Student: A tyrosine near the end of a helix stands out at this site on Xre, an HTH-type transcriptional regulator from Clostridia. The binder is a nanobody, numbered sequentially along its chain rather than by an antibody scheme.

Target: MVDFGNTLKTLRLYNKMTQAQLAQKLGLTKSVISAYENGLRLPSYDILIHIAKIFKVTTDYLLNVETPNNIDLSGLSAAEKEALLKLIQAMKQKRLCNSEEHY

Starting nanobody: QVQLQESGGGLVQAGGSLRLSCAASGTTFRIIAMGWYRQAPGKEREFVATIFDDGRTYYADSVKGRFTISRDNAKNTVYLQMNSLKPEDTAVYYCAVHVASKSRGGIFRNYWGQGTQVTVSS

Backbone model:
């Protein structure tokens, strides 16, 4: 439960959303949102993804997982590294396209 | 890579005041939120205050009326003025910033400082 609750609170408040409004969007109760924000619960993976979509952020940001600016690719083959980099590039292009409301 | 430099912690008697500051460097992205969290021994890190890039502020109930958060956007620095300090305010105070890109769906990153000790003696 490392800082997820604090991150969720920050996102919700930035978007001027009440706990009840967020709960309604997620199909949850206000008390469940309060439990998330106070660090008493973690969401299921499906709820985590849904939160990420609502606020247009990554799950890494929500989980406050420090992803350093570099990714440790040791132990991967050259082909695996190339495939990973292509995936990263495709994900970055998807974010740019989303700025034009392609959803 | 965002780096956070916290300062202003220390030992103070109950009823006293301290001002914490935290300077963020290493990014050209907009810092949408800057804030303070604290962790007392044996407790989980708890929210203290946050300030957004549009000037809105939020405080934990336990500090409302005693603490004031502010930011200097030109210096990417957040401040926490702590007045009427109590022994229960004793904790390590952590600076946190939330950074966003300009594009929708851009990279959002959160960064934590290493913490500064605040000790309030009775």
């Amino acid at each position: 439960m490392v800082d997820f609750g604090n991150t969720l609170k920050t996102l919700r408040l930035y978007n001027k959303m009440t706990q009840a409004q967020l709960a309604q969007k997620l199909g949850l109760t206000k008390s469940v949102i309060s439990a998330y924000e106070n660090g008493l619960r973690l969401p299921s993976y499906d709820i985590l993804i849904h939160i990420a979509k609502i606020f247009k952020v990554t799950t890494d940001y929500l989980l406050n997982v420090e992803t350093p600016n570099n990714i440790d690719l040791s132990g991967l083959s050259a082909a695996e590294k190339e495939a990973l980099l292509k995936l990263i590039q495709a994900m970055k292009q998807k974010r740019l396209c989303n700025s034009e409301e392609h959803y | 890579q965002v780096q956070l430099q916290e300062s202003g912690g220390g030992l103070v008697q109950a009823g006293g005041s301290l001002r914490l500051s935290c300077a963020a460097s290493g990014t050209t992205f907009r810092i949408i939120a800057m804030g303070w969290y604290r962790q007392a021994p044996g407790k989980e890190r708890e929210f203290v205050a946050t300030i957004f890039d549009d000037g809105r502020t939020y405080y934990a109930d336990s500090v409302k009326g005693r603490f004031t958060i502010s930011r200097d956007n030109a210096k990417n620095t957040v401040y926490l003025q702590m007045n009427s300090l109590k022994p229960e305010d004793t904790a390590v105070y952590y600076c946190a910033v939330h950074v966003a890109s300009k594009s929708r769906g851009g990279i959002f990153r959160n960064y934590w400082g290493q913490g500064t000790q605040v000790t309030v003696s009775s």

Tutor: That tyrosine is the target's Y14, on the same helix as T7, T10 and L13, with Y61 on another helix nearby. Every structure and binding outcome here comes from a prediction model, not from measurement.

Student: The starting design is the current lead. What does A33→L in its CDR1 do?

Tutor: It comes out behind in the prediction. A33 only grazes the target's T10, and with leucine the model cannot place the binder reliably. There may be too little room for a branched side chain.

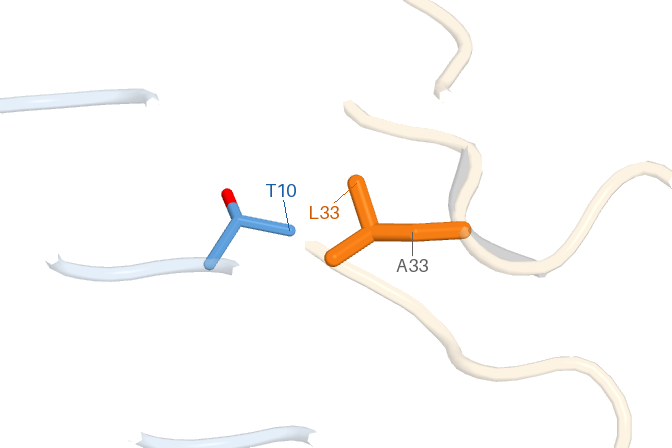
A33→L overlaid on the earlier pose near T10, with the old side chain gray, the new one orange and target residues blue. In every panel, a dashed line is a polar contact in that particular model; the description keeps to bonds found in a majority of the models.

Student: And R104→Q, in CDR3?

Tutor: That is predicted to be tolerated, without a gain. Neither side chain holds on to the target, so the charge seems dispensable, although the binder settles somewhat differently. The current lead stays.

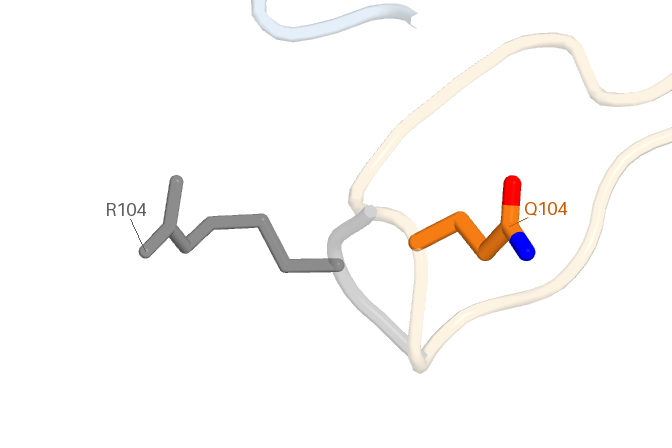
R104→Q with the old binder overlaid on the new pose and no target residue near enough to draw.

Student: Suppose a candidate combines F52→T in CDR2 with R109→I in CDR3.

Tutor: The pair is expected to reduce affinity. F52 lies against the target's T10, L13 and Y14, while R109 hydrogen-bonds to the backbone of T67. Threonine covers less surface and isoleucine's side chain cannot make that bond. No dependable pose emerges, and either could be responsible.

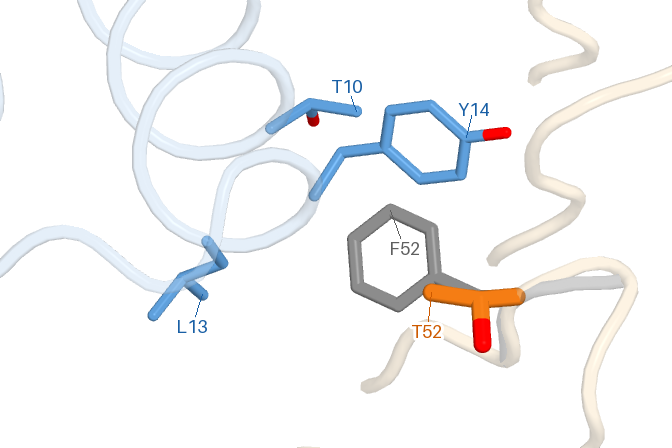
F52→T overlaid on the earlier pose, beside the target's T10, L13 and Y14.

Student: What about R56→D in CDR2 with F108→H in CDR3?

Tutor: Together they are predicted to be damaging, and the binder's position becomes uncertain. R56 hydrogen-bonds to the backbone of the target's L13 and Y14 and leans on Y14 and K16. Aspartate is too short to imitate it and cannot donate to backbone carbonyls. Histidine also puts a more polar ring where F108 meets the target's V57 and Y61, so the blame cannot be divided.

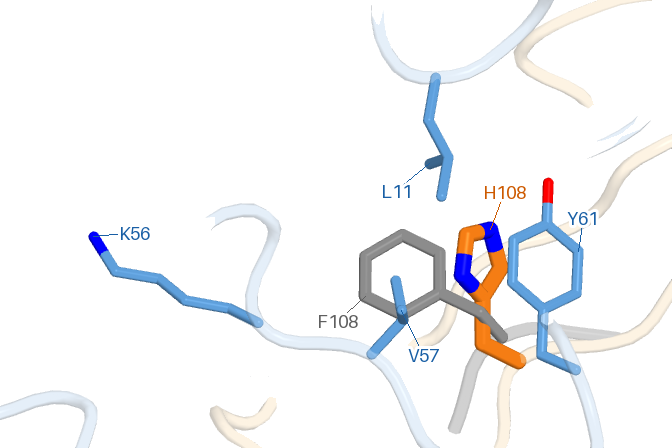
F108→H overlaid on the earlier pose, with the target's L11, K56, V57 and Y61.

Student: How do H98→F and G105→P, both in CDR3, fare?

Tutor: This candidate falls behind in the prediction. H98 rests against the target's T7 and T10 and hydrogen-bonds to Y61, which phenylalanine's ring cannot do. G105 just brushes the target's K56, but proline could restrict the loop's shape. Either might explain why no convincing complex forms in the model.

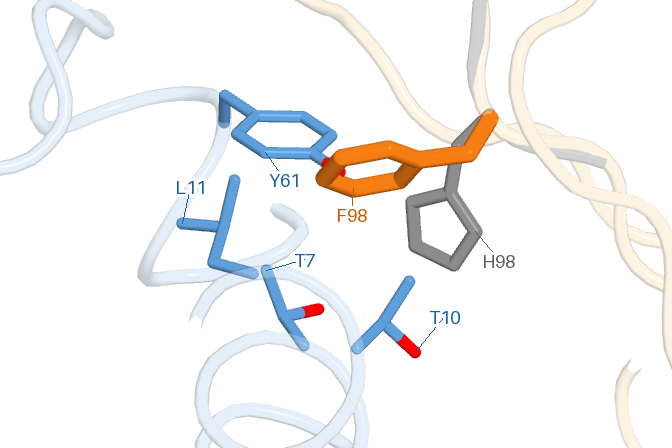
H98→F overlaid on the earlier pose, among the target's T7, T10, L11 and Y61.

Student: What happens with Y58→M in CDR2?

Tutor: It is expected to reduce affinity. Y58 sits against the target's L13, and the methionine version has no well-defined pose. Methionine is hydrophobic too, so I infer that a flat, rigid ring suits this leucine better than a flexible chain.

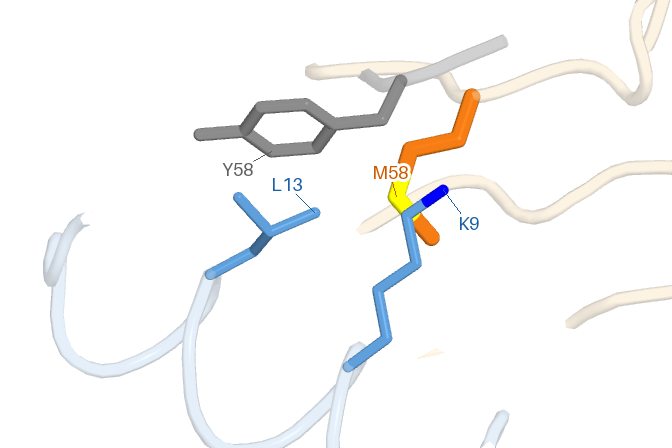
Y58→M beside the target's K9 and L13.

Student: And R104→T?

Tutor: The prediction is essentially unchanged. Threonine, like arginine, makes no lasting contact with the target, which suggests this CDR3 position contributes little. The starting design remains the current lead.

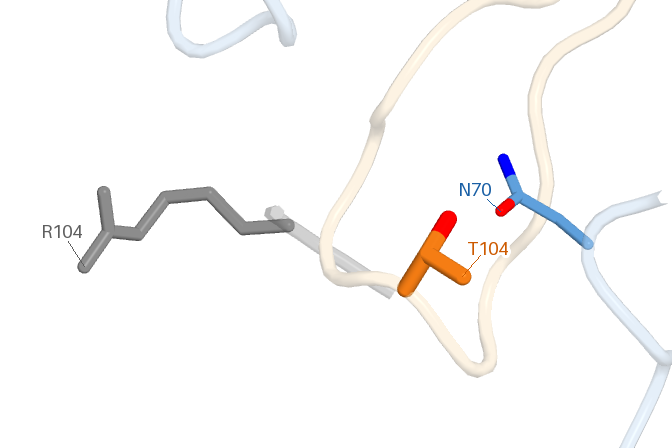
R104→T with the old binder overlaid on the new pose, near the target's N70.

Student: Take F52→D together with G106→T in CDR3.

Tutor: That combination is predicted to be damaging, leaving no trustworthy pose. Aspartate brings a charge to where F52 covers the target's T10, L13 and Y14, and burying a charge is usually costly. However, G106, which skims the target's K56, may supply flexibility that threonine lacks.

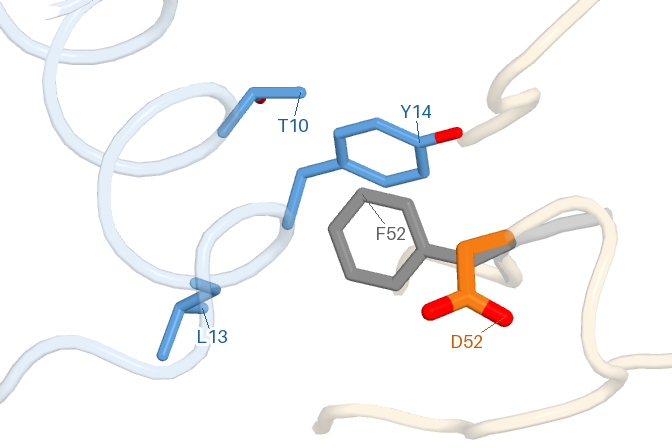
F52→D overlaid on the earlier pose, facing the target's T10, L13 and Y14.

Student: What about Y58→F with N110→Q in CDR3?

Tutor: The pair is expected to enhance affinity and becomes the current lead. F58 still meets the target's L13 without the hydroxyl. N110 hydrogen-bonds to the target's N64, whereas Q110, one carbon longer, bonds to T7 and the backbone of Y61 and nestles against Y61 and N64. The binder's W112 loses its hydrogen bond to the target's D3. Glutamine's reach is a plausible benefit, but neither replacement is tested alone.

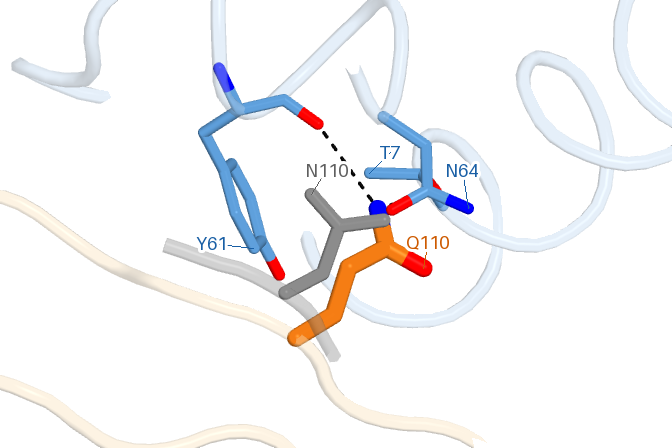
N110→Q with the target's T7, Y61 and N64.

Student: On that background, what does A100→R in CDR3 do?

Tutor: It comes out ahead in the prediction and is carried forward in the current lead. Neither alanine nor arginine touches the target consistently, so the contacts do not explain the gain.

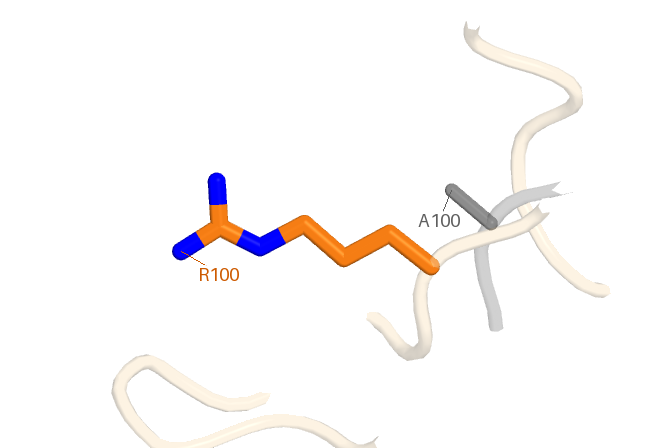
A100→R, with no target residue near enough to draw.

Student: How about D54→Y in CDR2 with Q110→N?

Tutor: They are expected to reduce affinity sharply, and the model finds no reliable arrangement. D54 has only a glancing contact with the target's K16, but tyrosine adds bulk and removes a negative charge near that lysine. Asparagine may fall short of the target's T7 and Y61, which Q110 reaches. The two effects cannot be separated.

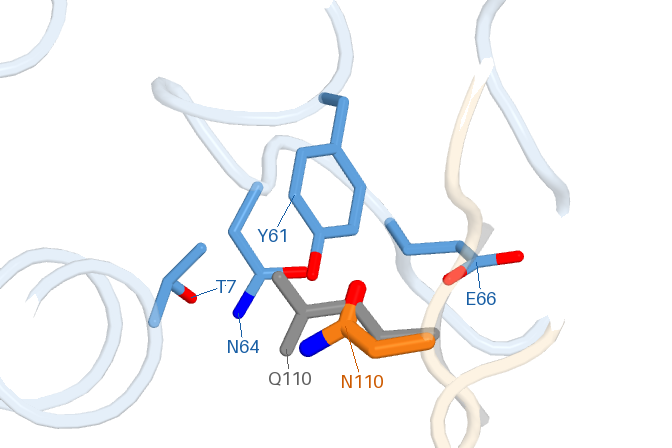
Q110→N overlaid on the earlier pose, near the target's T7, Y61, N64 and E66.

Student: What does F108→H do by itself?

Tutor: It is predicted to be damaging. In the current lead, F108 touches the target's L11, V57 and Y61, and histidine keeps only V57 and Y61. The salt bridge from the binder's R45 to the target's D3 also disappears, as does F52's contact with T10. The smaller, more polar ring may fill this hydrophobic patch less well in this design.

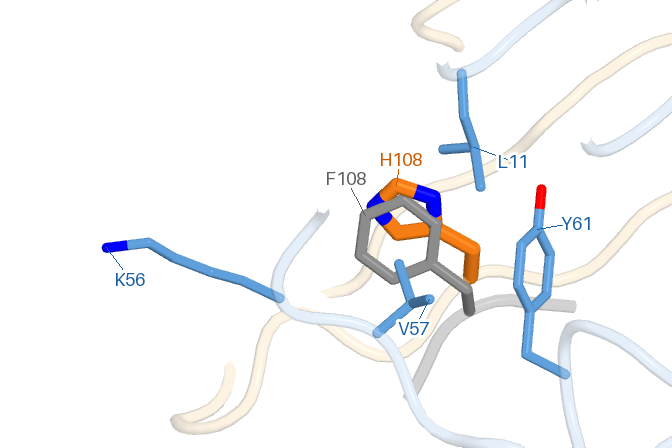
F108→H beside the target's L11, K56, V57 and Y61.

Student: And F52→N alone?

Tutor: That comes out far behind in the prediction, with no settled pose. Here the loss belongs to position 52. A small polar amide presumably cannot replace the broad nonpolar face that phenylalanine presents to the target's T10, L13 and Y14.

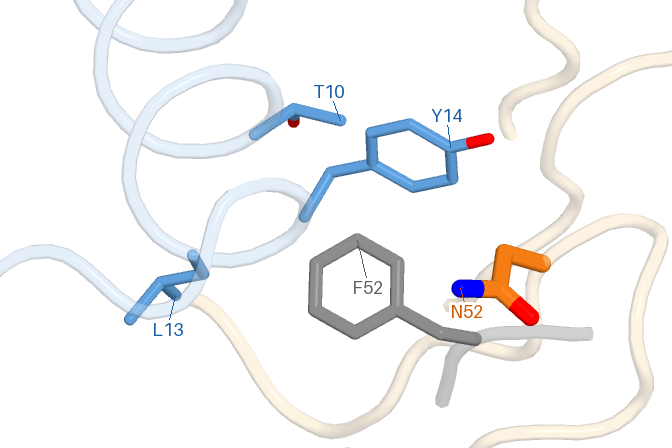
F52→N facing the target's T10, L13 and Y14.

Student: What about I32→F in CDR1?

Tutor: It is predicted to be advantageous, and this candidate becomes the current lead. Both side chains lie against the target's Y14, but a ring may match the tyrosine's flat surface better. The binder's D53 now touches Y14 and hydrogen-bonds to it as well, while F108 gives up its contact with the target's L11.

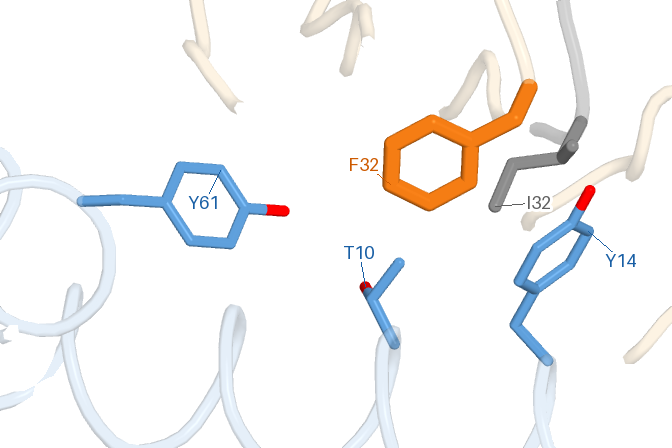
I32→F with the target's T10, Y14 and Y61.

Student: How does F52→Y compare?

Tutor: It is expected to reduce affinity. Tyrosine keeps the contacts with the target's L13 and Y14, but trades close packing against T10 for a hydrogen bond to that residue's backbone. Apparently the new bond does not repay the cost of accommodating a hydroxyl.

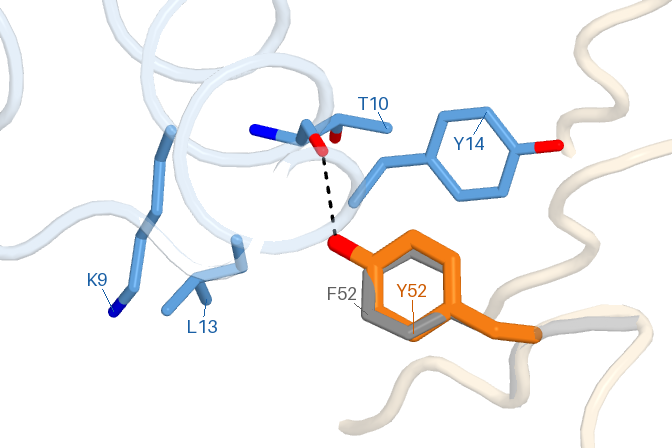
F52→Y with the old binder overlaid on the new pose, beside the target's K9, T10, L13 and Y14.

Student: And F52→L with its neighbor D53→T?

Tutor: The candidate comes out behind in the prediction. Leucine reaches the target's L13 and Y14 but misses T10, and threonine loses both the bond and the packing that D53 has with Y14. The binder also repositions: its framework Y37 gains hydrogen bonds to the target's D3 and N6, while E44, R45 and F47 lose hold of V2, D3 and K9, respectively. Either replacement could drive this.

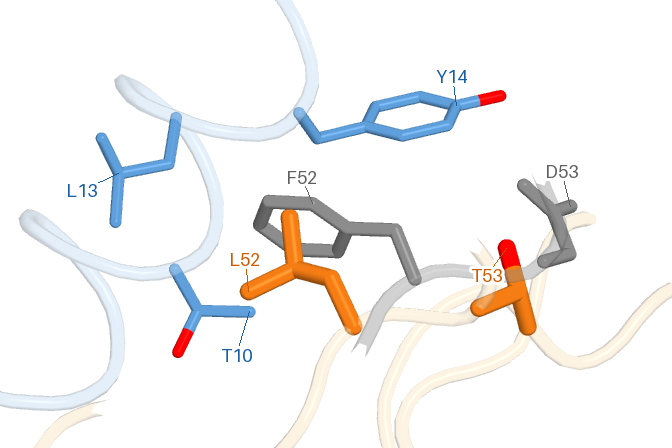
F52→L and D53→T beside the target's T10, L13 and Y14.

Student: What does F108→H do now that F32 is present?

Tutor: Here it is predicted to be tolerated, though no better, so F108 stays. Both rings meet the target's V57 and Y61. Phenylalanine no longer reaches L11 in the current lead, so perhaps histidine has less to lose. The same replacement can fare differently as its surroundings change.

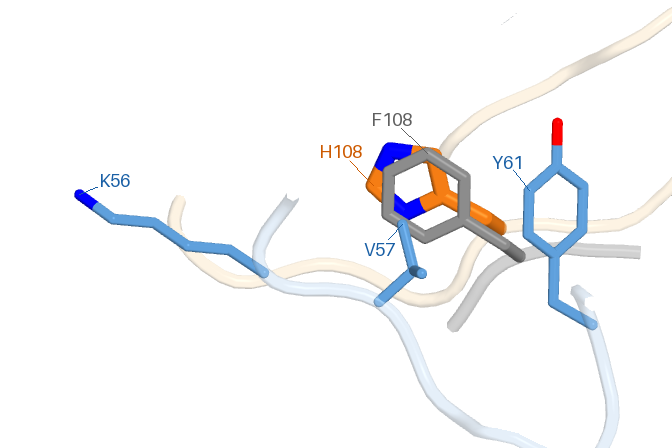
F108→H beside the target's K56, V57 and Y61.

Student: And K102→R in CDR3?

Tutor: The prediction stays about level. The positive charge is preserved and neither side chain engages the target persistently, so the current lead keeps its lysine.

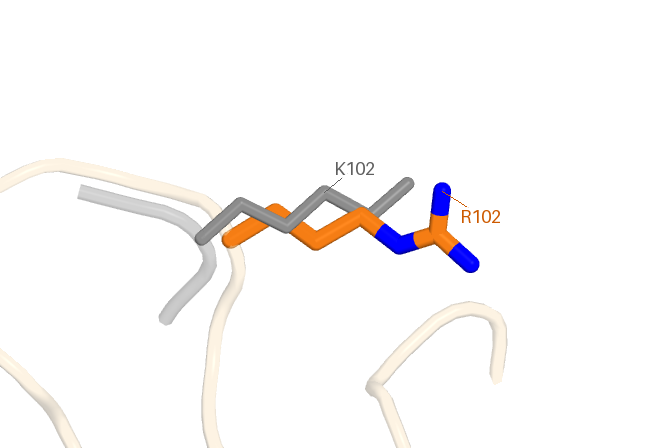
K102→R, with no target residue near enough to draw.

Student: Which design is best overall?

Tutor: The one carrying I32→F, Y58→F, A100→R and N110→Q. It comes out far ahead of the start in the prediction, and its interface is modelled with confidence.

Final nanobody: QVQLQESGGGLVQAGGSLRLSCAASGTTFRIFAMGWYRQAPGKEREFVATIFDDGRTFYADSVKGRFTISRDNAKNTVYLQMNSLKPEDTAVYYCAVHVRSKSRGGIFRQYWGQGTQVTVSS

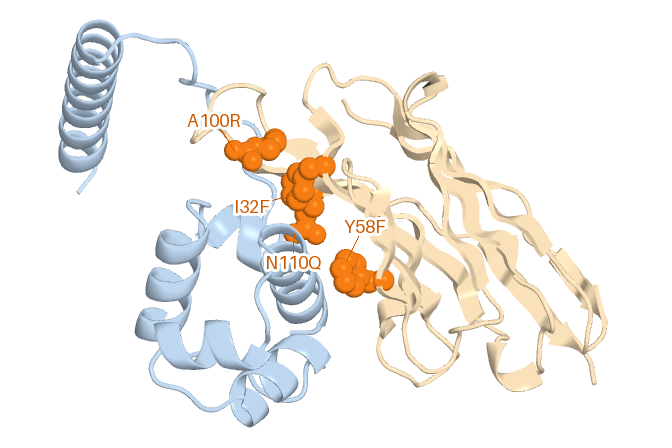
The final complex, with the target pale blue, the binder pale orange and the side chains that differ from the start as orange spheres.

Student: So what does this target want from a binder?

Tutor: The predictions favor aromatic rings over the target's T10, L13 and Y14. The binder's F52 spans all three, and every candidate replacing it falls behind, even with tyrosine. F32 meets Y14 and F58 meets L13. Around them, D53 hydrogen-bonds to Y14, and R56 bonds to the backbone of L13 and Y14.

Around the target's Y61, the favored design combines rings with hydrogen-bonding groups. H98 bonds to Y61, Q110 reaches T7 and the backbone of Y61, and F108 covers V57 and Y61, where histidine is tolerated in only one background. The framework adds Y37 against the target's N6, F47 against K9, E44 against V2 and a salt bridge from R45 to D3. R100 is favored for no visible reason, while binder positions 102 and 104 accept the replacements tried.

The predictions argue against small or polar side chains at binder position 52, leucine at 33 and methionine at 58. Replacing D53, D54, R56, H98, R109 or the CDR3 glycines also looks risky, though that evidence comes only from paired replacements.